The target is a Ribonucleases P/MRP subunit Pop8-like domain-containing protein from Agaricomycetes.

Target sequence: MQHPFRSDYHYILLSVSPPNVDALALRKKLQDALTQSFGLTSSSIFIDILWIADKGEQFVIRVNKEDGAKLLAAIVAWSDPPRFSLVKESPFLPSLLQEGA

Starting nanobody binder, numbered sequentially along its chain: QVQLVESGGGVVQAGGSLRLSCAASGSTDNILSMAWYRQAPGNVRRLVAAIEVADGSTNYEDSVRGRFTISRDNAENTVSLQMNSLKPEDTAIYYCNVYVFDPGIYQLQASWGQGTQVTVSS

In silico complex, binder last:
């Protein structure tokens, strides 16, 4: 089924402190940060977790391109643990990840 | 695991066209992206084009934008790269790549083809 031209996705590699391997907890805290900064209208922003490091110190998310700036602003403003930091971002999943073997 | 089989490489004169094809088989249910990379002698492997399985959106390295087209056949898990207006600097080994997501453990695994040589003569 063809859909209209859509915005590209945006992929973001984040660090988190303290580390956490629980994808549901990570997603909830990111959504809490969005709600704190932009209110309940941010509830339509989806956050897909695609990868979590074995120790939980980093993870990769996928969001709509138009929502990337809001998410990054929200985590900068977020004052509670866990603390999130931007490591890397890209519109291309393969270019976000290290070269594969 | 996913196995990738590339085809379509060869020798062509500058300004010519080639179509690369890559068929994925095996555990293909959670492929998130399919892509082409290339590696010229003495250089690192670099992304050329990628296609998102979820929404069909495509992305290209600037040097190939407008000349190369990536496309995917959903029914056969085949990705193709139509390369038009080829230049000598496009000479490289071209590799097919997929990333497969495992939702049970939130891991991504890369699979790579063996590569197919493209040589563009002036």
């Amino acid at each position: 089924m063809q859909h209209p031209f859509r915005s590209d996705y945006h992929y973001i590699l984040l660090s988190v402190s303290p580390p956490n391997v629980d994808a549901l907890a990570l997603r909830k805290k990111l959504q809490d940060a969005l709600t704190q900064s932009f209110g309940l209208t941010s509830s339509s922003i989806f956050i897909d977790i695609l990868w979590i490091a074995d120790k939980g110190e980093q993870f990769v998310i996928r969001v709509n391109k138009e929502d990337g700036a809001k998410l990054l602003a929200a985590i900068v403003a977020w004052s509670d643990p866990p603390r999130f930091s931007l490591v890397k971002e890209s519109p291309f999943l393969p270019s976000l990840l290290q070269e594969g073997a | 695991q996913v196995q990738l089989v590339e085809s379509g490489g060869g020798v062509v004169q500058a300004g010519g066209s080639l179509r690369l094809s890559c068929a994925a088989s095996g555990s293909t249910d959670n492929i998130l992206s399919m892509a082409w990379y290339r590696q010229a002698p003495g250089n690192v492997r670099r992304l050329v084009a990628a296609i998102e399985v979820a929404d069909g959106s495509t992305n290209y390295e600037d040097s190939v934008r407008g000349r190369f087209t990536i496309s995917r056949d959903n029914a056969e898990n085949t990705v193709s790269l139509q390369m038009n207006s080829l230049k000598p600097e496009d000479t490289a080994i071209y590799y097919c790549n997929v990333y497969v997501f495992d939702p049970g453990i939130y891991q991504l695994q890369a699979s790579w083809g063996q590569g197919t040589q493209v040589t563009v003569s002036s």

All structures and binding effects here are computed predictions, not measurements.

## Variant 1: L32I

The first substitution replaced the binder's Leu32, in CDR1, with its isomer. The starting design had no reliable pose, so the leucine had no contacts to assign. For L32I, predicted binding to the target was steady, and the start remained the incumbent, or best design so far. Ile32 did settle against the target's Tyr11, Leu50 and Leu93, but those contacts brought no clear gain.

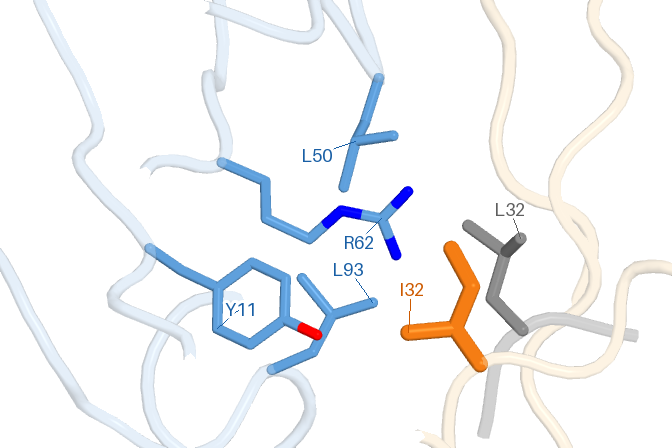
L32I beside target Tyr11, Leu50, Arg62 and Leu93, with the old side chain in gray, the new in orange and target residues in blue. In every panel, a dashed line is a polar contact in that particular model; the text counts only contacts that most of the models share.

## Variant 2: E52F

Glu52 in CDR2, likewise without known partners, became phenylalanine. In the prediction, E52F disfavored binding, and it was dropped. This variant had no dependable pose either, so contacts cannot explain the loss, though a rigid ring may be awkward here.

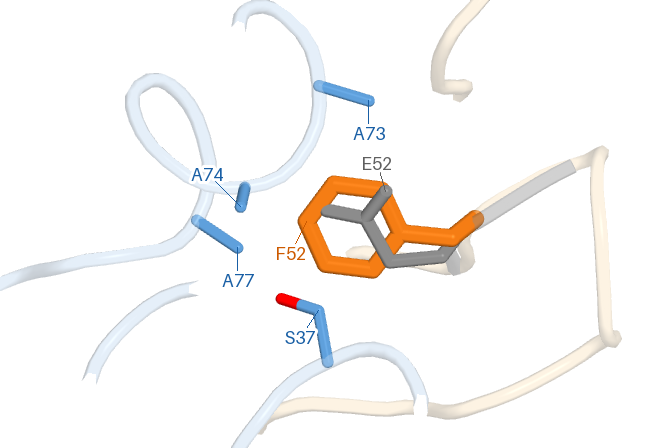
E52F with target Ser37, Ala73, Ala74 and Ala77, the old binder superimposed on the new pose.

## Variant 3: S57A

Next, CDR2's Ser57, whose contacts were also unresolved, lost its hydroxyl. S57A was predicted to be a better binder and became the incumbent. The complex now took a defined pose, with Ala57 against the target's Arg6, Ser7 and Phe92. A methyl group probably suits that aromatic neighbor better than a hydroxyl, which is costly to shield from water.

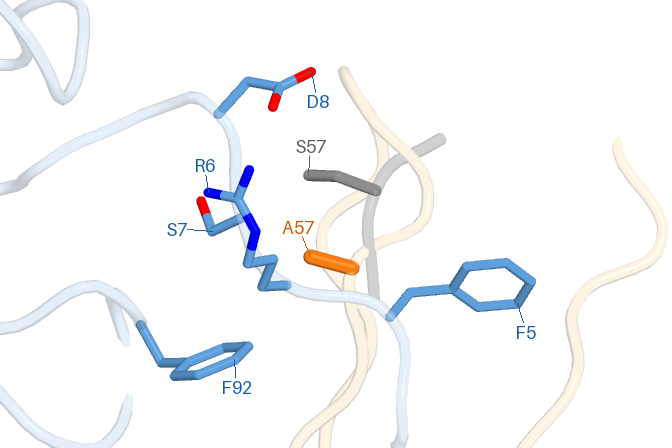
S57A with target Phe5, Arg6, Ser7, Asp8 and Phe92.

## Variant 4: N59D

Asn59 in CDR2 rested on the target's Phe92 and was changed to aspartate. With N59D, the modelled binder ended up binding about as well as before, and the incumbent stayed. Asp59 kept the same contact, suggesting that shape mattered more than charge for this nearly identical pair.

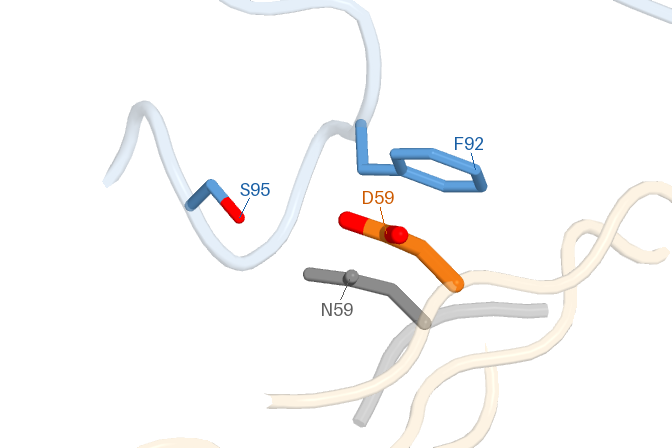
N59D with target Phe92 and Ser95.

## Variant 5: A54L

Ala54 in CDR2 touched the target's Tyr9 and was enlarged to leucine. The A54L variant's affinity was estimated to be close to the incumbent's, so alanine stayed. Leu54 still met only Tyr9. There seemed to be room for the extra carbons, but little for them to do.

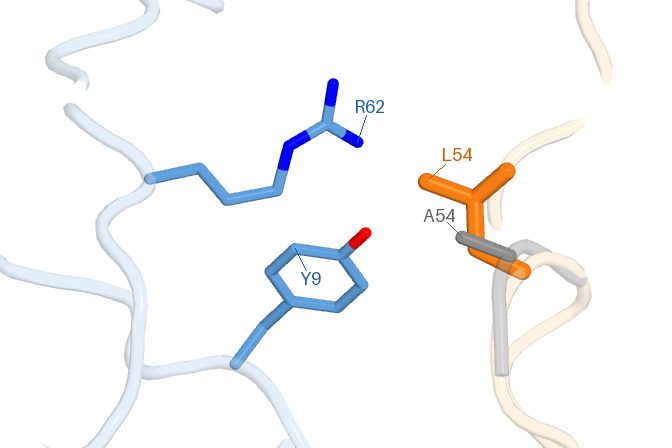
A54L with target Tyr9 and Arg62.

## Variant 6: Y99F

In CDR3, Tyr99 lay against the target's Pro94 and Leu97, and phenylalanine removed only its hydroxyl. In the Y99F variant, predicted recognition of the target was far poorer, and tyrosine was retained. The pose became unreliable. Tyr99 had shown no hydrogen bond to the target, so its contacts do not explain why such a small change cost so much.

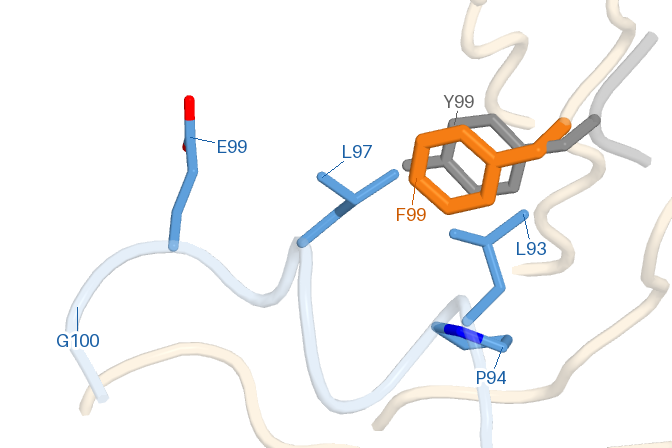
Y99F with target Leu93, Pro94, Leu97, Glu99 and Gly100.

## Variant 7: T58E and Y106G

Thr58 in CDR2, which only grazed the target's Phe92, became glutamate, while Tyr106 in CDR3 became glycine. The tyrosine had contacted the target's Ala23, Ile49 and Ile52, with a backbone-to-backbone hydrogen bond to Ile52. For T58E with Y106G, computed binding held steady, and neither was adopted.

Glu58 still grazed Phe92, and Gly106 merely brushed the target's Ile49 and Leu50. Elsewhere, the binder's Leu47 reached target Pro94, and its Gln107 traded a hydrogen bond to target Trp51 for packing. Binder Leu108 left Trp51 and formed a backbone hydrogen bond with target Leu50. This rearrangement may have offset the missing ring, though the two substitutions cannot be judged separately.

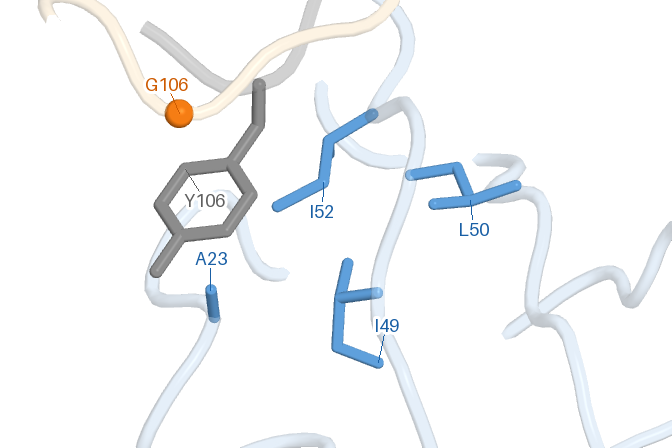
Y106G with target Ala23, Ile49, Leu50 and Ile52.

## Variant 8: F101L

Phe101 in CDR3, which leaned on the target's Ile49 and Leu50, was shortened to leucine. F101L was predicted to disfavor binding and was discarded. No trustworthy pose remained. Leucine may lack the reach to engage this target strand, so staying hydrophobic was apparently not enough.

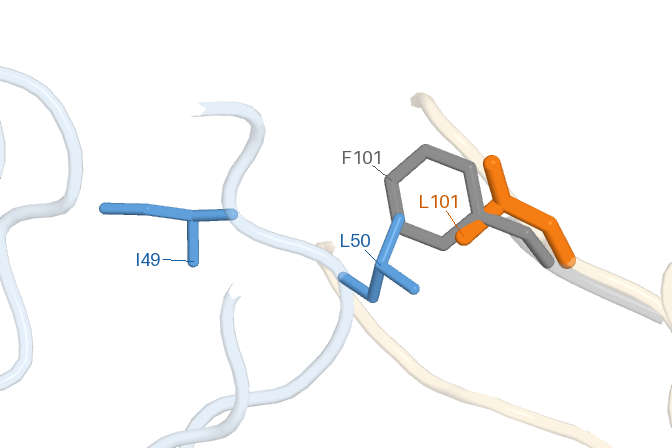
F101L with target Ile49 and Leu50.

## Variant 9: E52M

In the incumbent, the binder's Glu52 lay against the target's Tyr11 and Phe92, hydrogen bonding to Tyr11 and the backbone of Leu93. It was replaced by methionine. E52M was predicted to bind better and took over as incumbent.

Met52 gave up the hydrogen bonds and nestled among Tyr11, Phe92 and Leu93, while binder Leu32 lost touch with target Leu50. Those bonds may not have repaid the cost of burying a charge in a greasy patch. Methionine is neutral and flexible, so it could presumably fit where phenylalanine had not.

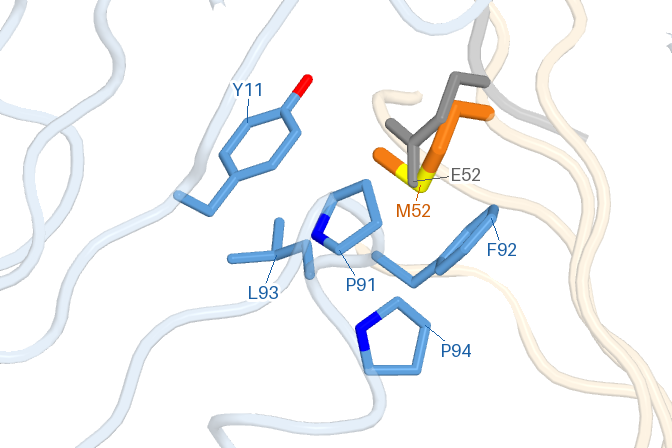
E52M with target Tyr11, Pro91, Phe92, Leu93 and Pro94.

## Variant 10: A50V

The binder's Ala50, in CDR2, only just reached the target's Pro94 and was changed to valine. With A50V, the binder ended up binding better in the model, and this became the incumbent. Val50 pressed against both Phe92 and Pro94, its added methyl groups probably filling a gap. Binder Leu32 also regained target Leu50, while binder Asp55 stopped packing against target Asp8.

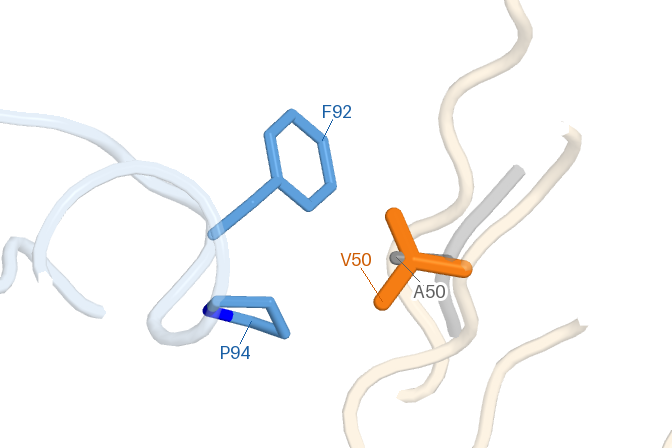
A50V with target Phe92 and Pro94.

## Variant 11: S33R

Ser33 in CDR1 also sat against the target's Pro94, and it became arginine. The S33R variant's affinity was estimated to be far lower than the incumbent's, so serine stayed. The binder could no longer be placed reliably. A long, charged side chain probably had too little room beside the proline.

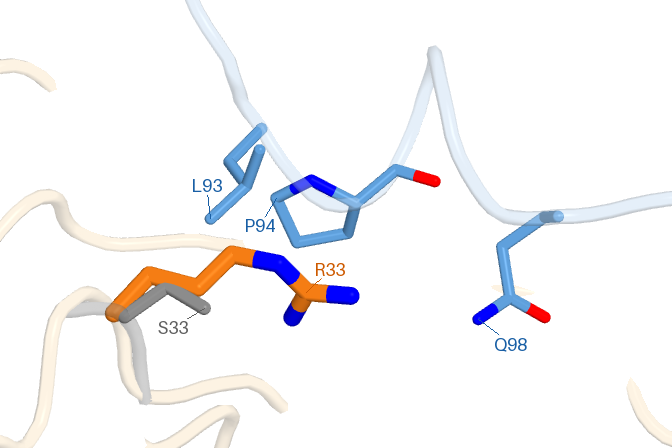
S33R with target Leu93, Pro94 and Gln98, the variant superimposed on the earlier design's pose.

## Variant 12: L32W

The binder's Leu32, now touching the target's Leu50 and Leu93, was exchanged for tryptophan. In the L32W variant, modelled recognition was much poorer, and the substitution was rejected. The pose was again uncertain. Since isoleucine had been tolerated in the starting design, the likeliest problem was the bulk of the indole ring.

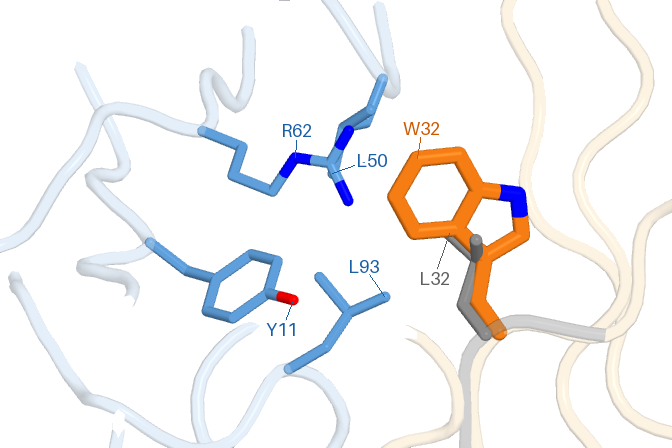
L32W with target Tyr11, Leu50, Arg62 and Leu93.

## Variant 13: A57G and Y99D

The binder's Ala57, against target Ser7 and Phe92, became glycine, and its Tyr99, against target Pro94 and Leu97, became aspartate. For A57G with Y99D, predicted binding was far lower, and both were set aside. No convincing pose emerged. Glycine removed a packing methyl and aspartate brought charge to a nonpolar surface, so either or both could be responsible.

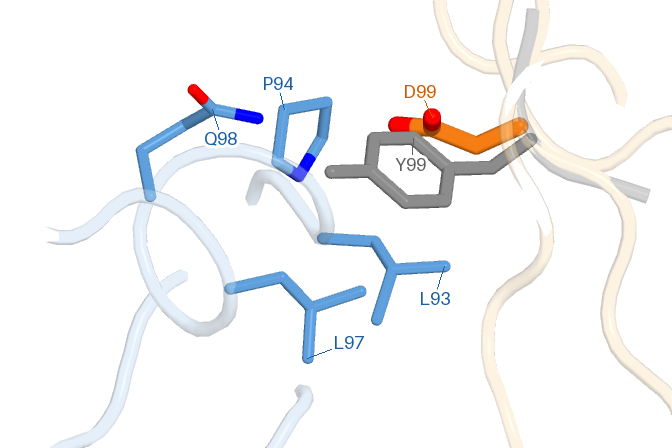
Y99D with target Leu93, Pro94, Leu97 and Gln98, the variant superimposed on the earlier design's pose.

## Variant 14: F101R and D102T

In CDR3, Phe101, by now touching only the target's Leu50, became arginine. Its neighbor Asp102, which had no lasting target contact, became threonine. Together, F101R and D102T favored binding in the prediction, and the pair entered the incumbent.

Arg101 formed a salt bridge with the target's Asp48 and a hydrogen bond to the backbone of Ile49, despite lying near the like-charged Arg62. Thr102 still had no stable partner. Binder Tyr106 gained target Trp51, while binder Leu32 lost target Leu50. Arginine's long reach to polar partners is a plausible explanation, but neither substitution was tested alone, and removing the aspartate's charge may also have mattered.

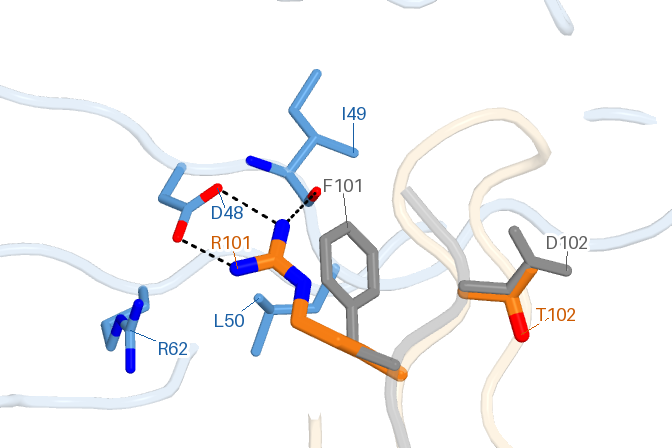
F101R and D102T with target Asp48, Ile49, Leu50 and Arg62.

## Variant 15: Y106V

The binder's Tyr106 now spanned the target's Ala23, Ile49, Trp51 and Ile52, keeping its backbone hydrogen bond to Ile52. It was changed to valine. Y106V was predicted to be a poorer binder than the incumbent and was not kept.

Val106 touched only Ala23. As in the glycine variant, the binder's Leu47, Gln107 and Leu108 picked up contacts with target Pro94, Trp51 and Leu50, respectively. This time, however, binder Asp55 lost its hydrogen bonds to the backbone of target Asp8 and Tyr9, and its packing against Tyr9. Because glycine had been tolerated in an earlier background, the loss may reflect this wider shift as much as the missing ring.

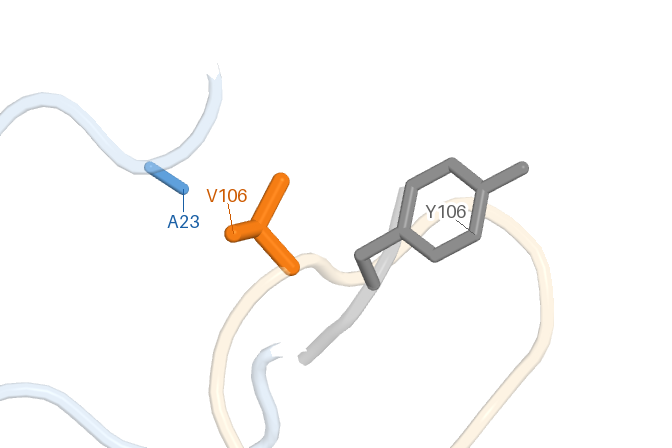
Y106V with target Ala23, the old binder superimposed on the new pose.

## Variant 16: M52K and Y106I

The binder's Met52, set among target Tyr11, Phe92 and Leu93, became lysine. Its Tyr106, against target Ala23, Ile49, Trp51 and Ile52, became isoleucine. With M52K and Y106I, the modelled binder ended up binding far worse, and the incumbent stood. There was no reliable pose. Lysine returned a charge to the hydrophobic patch and isoleucine branches near the backbone as valine does, but their effects cannot be separated.

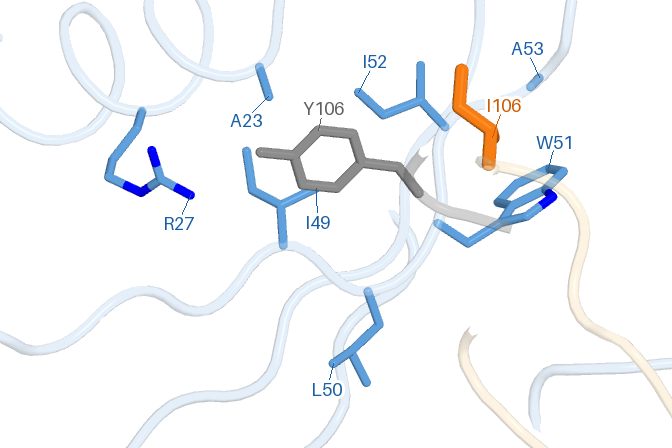
Y106I with target Ala23, Arg27, Ile49, Leu50, Trp51, Ile52 and Ala53, the variant superimposed on the earlier design's pose.

## What this target wants

The best design was variant 14, carrying A50V, E52M, S57A, F101R and D102T. It had a confidently modelled interface and was predicted to bind far better than the start.

Final sequence: QVQLVESGGGVVQAGGSLRLSCAASGSTDNILSMAWYRQAPGNVRRLVAVIMVADGATNYEDSVRGRFTISRDNAENTVSLQMNSLKPEDTAIYYCNVYVRTPGIYQLQASWGQGTQVTVSS

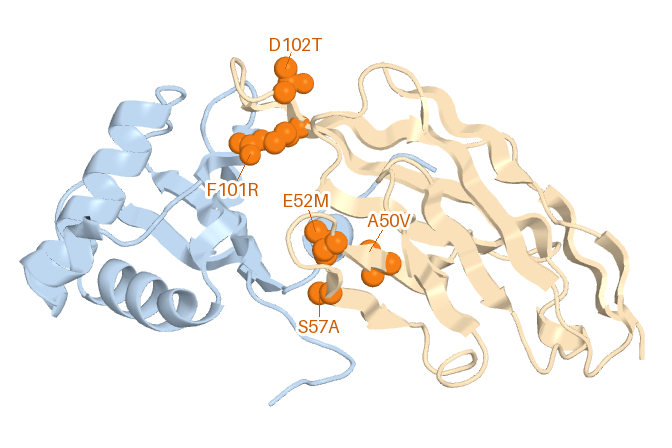
The whole final complex, with the target in pale blue, the binder in pale orange and side chains that differ from the start as orange spheres.

The predictions favor close-fitting nonpolar side chains around the target's Tyr11, Phe92, Leu93 and Pro94: a flexible methionine at binder position 52, valine at 50 and alanine at 57. Beside them, they favor leucine or isoleucine at 32, a small serine at 33 and tyrosine, hydroxyl included, at 99. Binder positions 54 and 59 tolerated the changes tried, while Asp55 hydrogen bonded to the backbone of target Asp8 and Tyr9.

Along the target strand from Asp48 to Ile52, the predictions favor binder Arg101, tested only with Thr102, reaching the acid. Tyr106 is the safest choice at its position, joining Gln107 in bonding to the backbone of target Ile52, with binder Leu108 covering target Trp51, Leu93 and Leu97.

They argue against tryptophan at binder position 32, arginine at 33, phenylalanine at 52 or 99, leucine at 101 and valine at 106, and more tentatively against any charge at 52.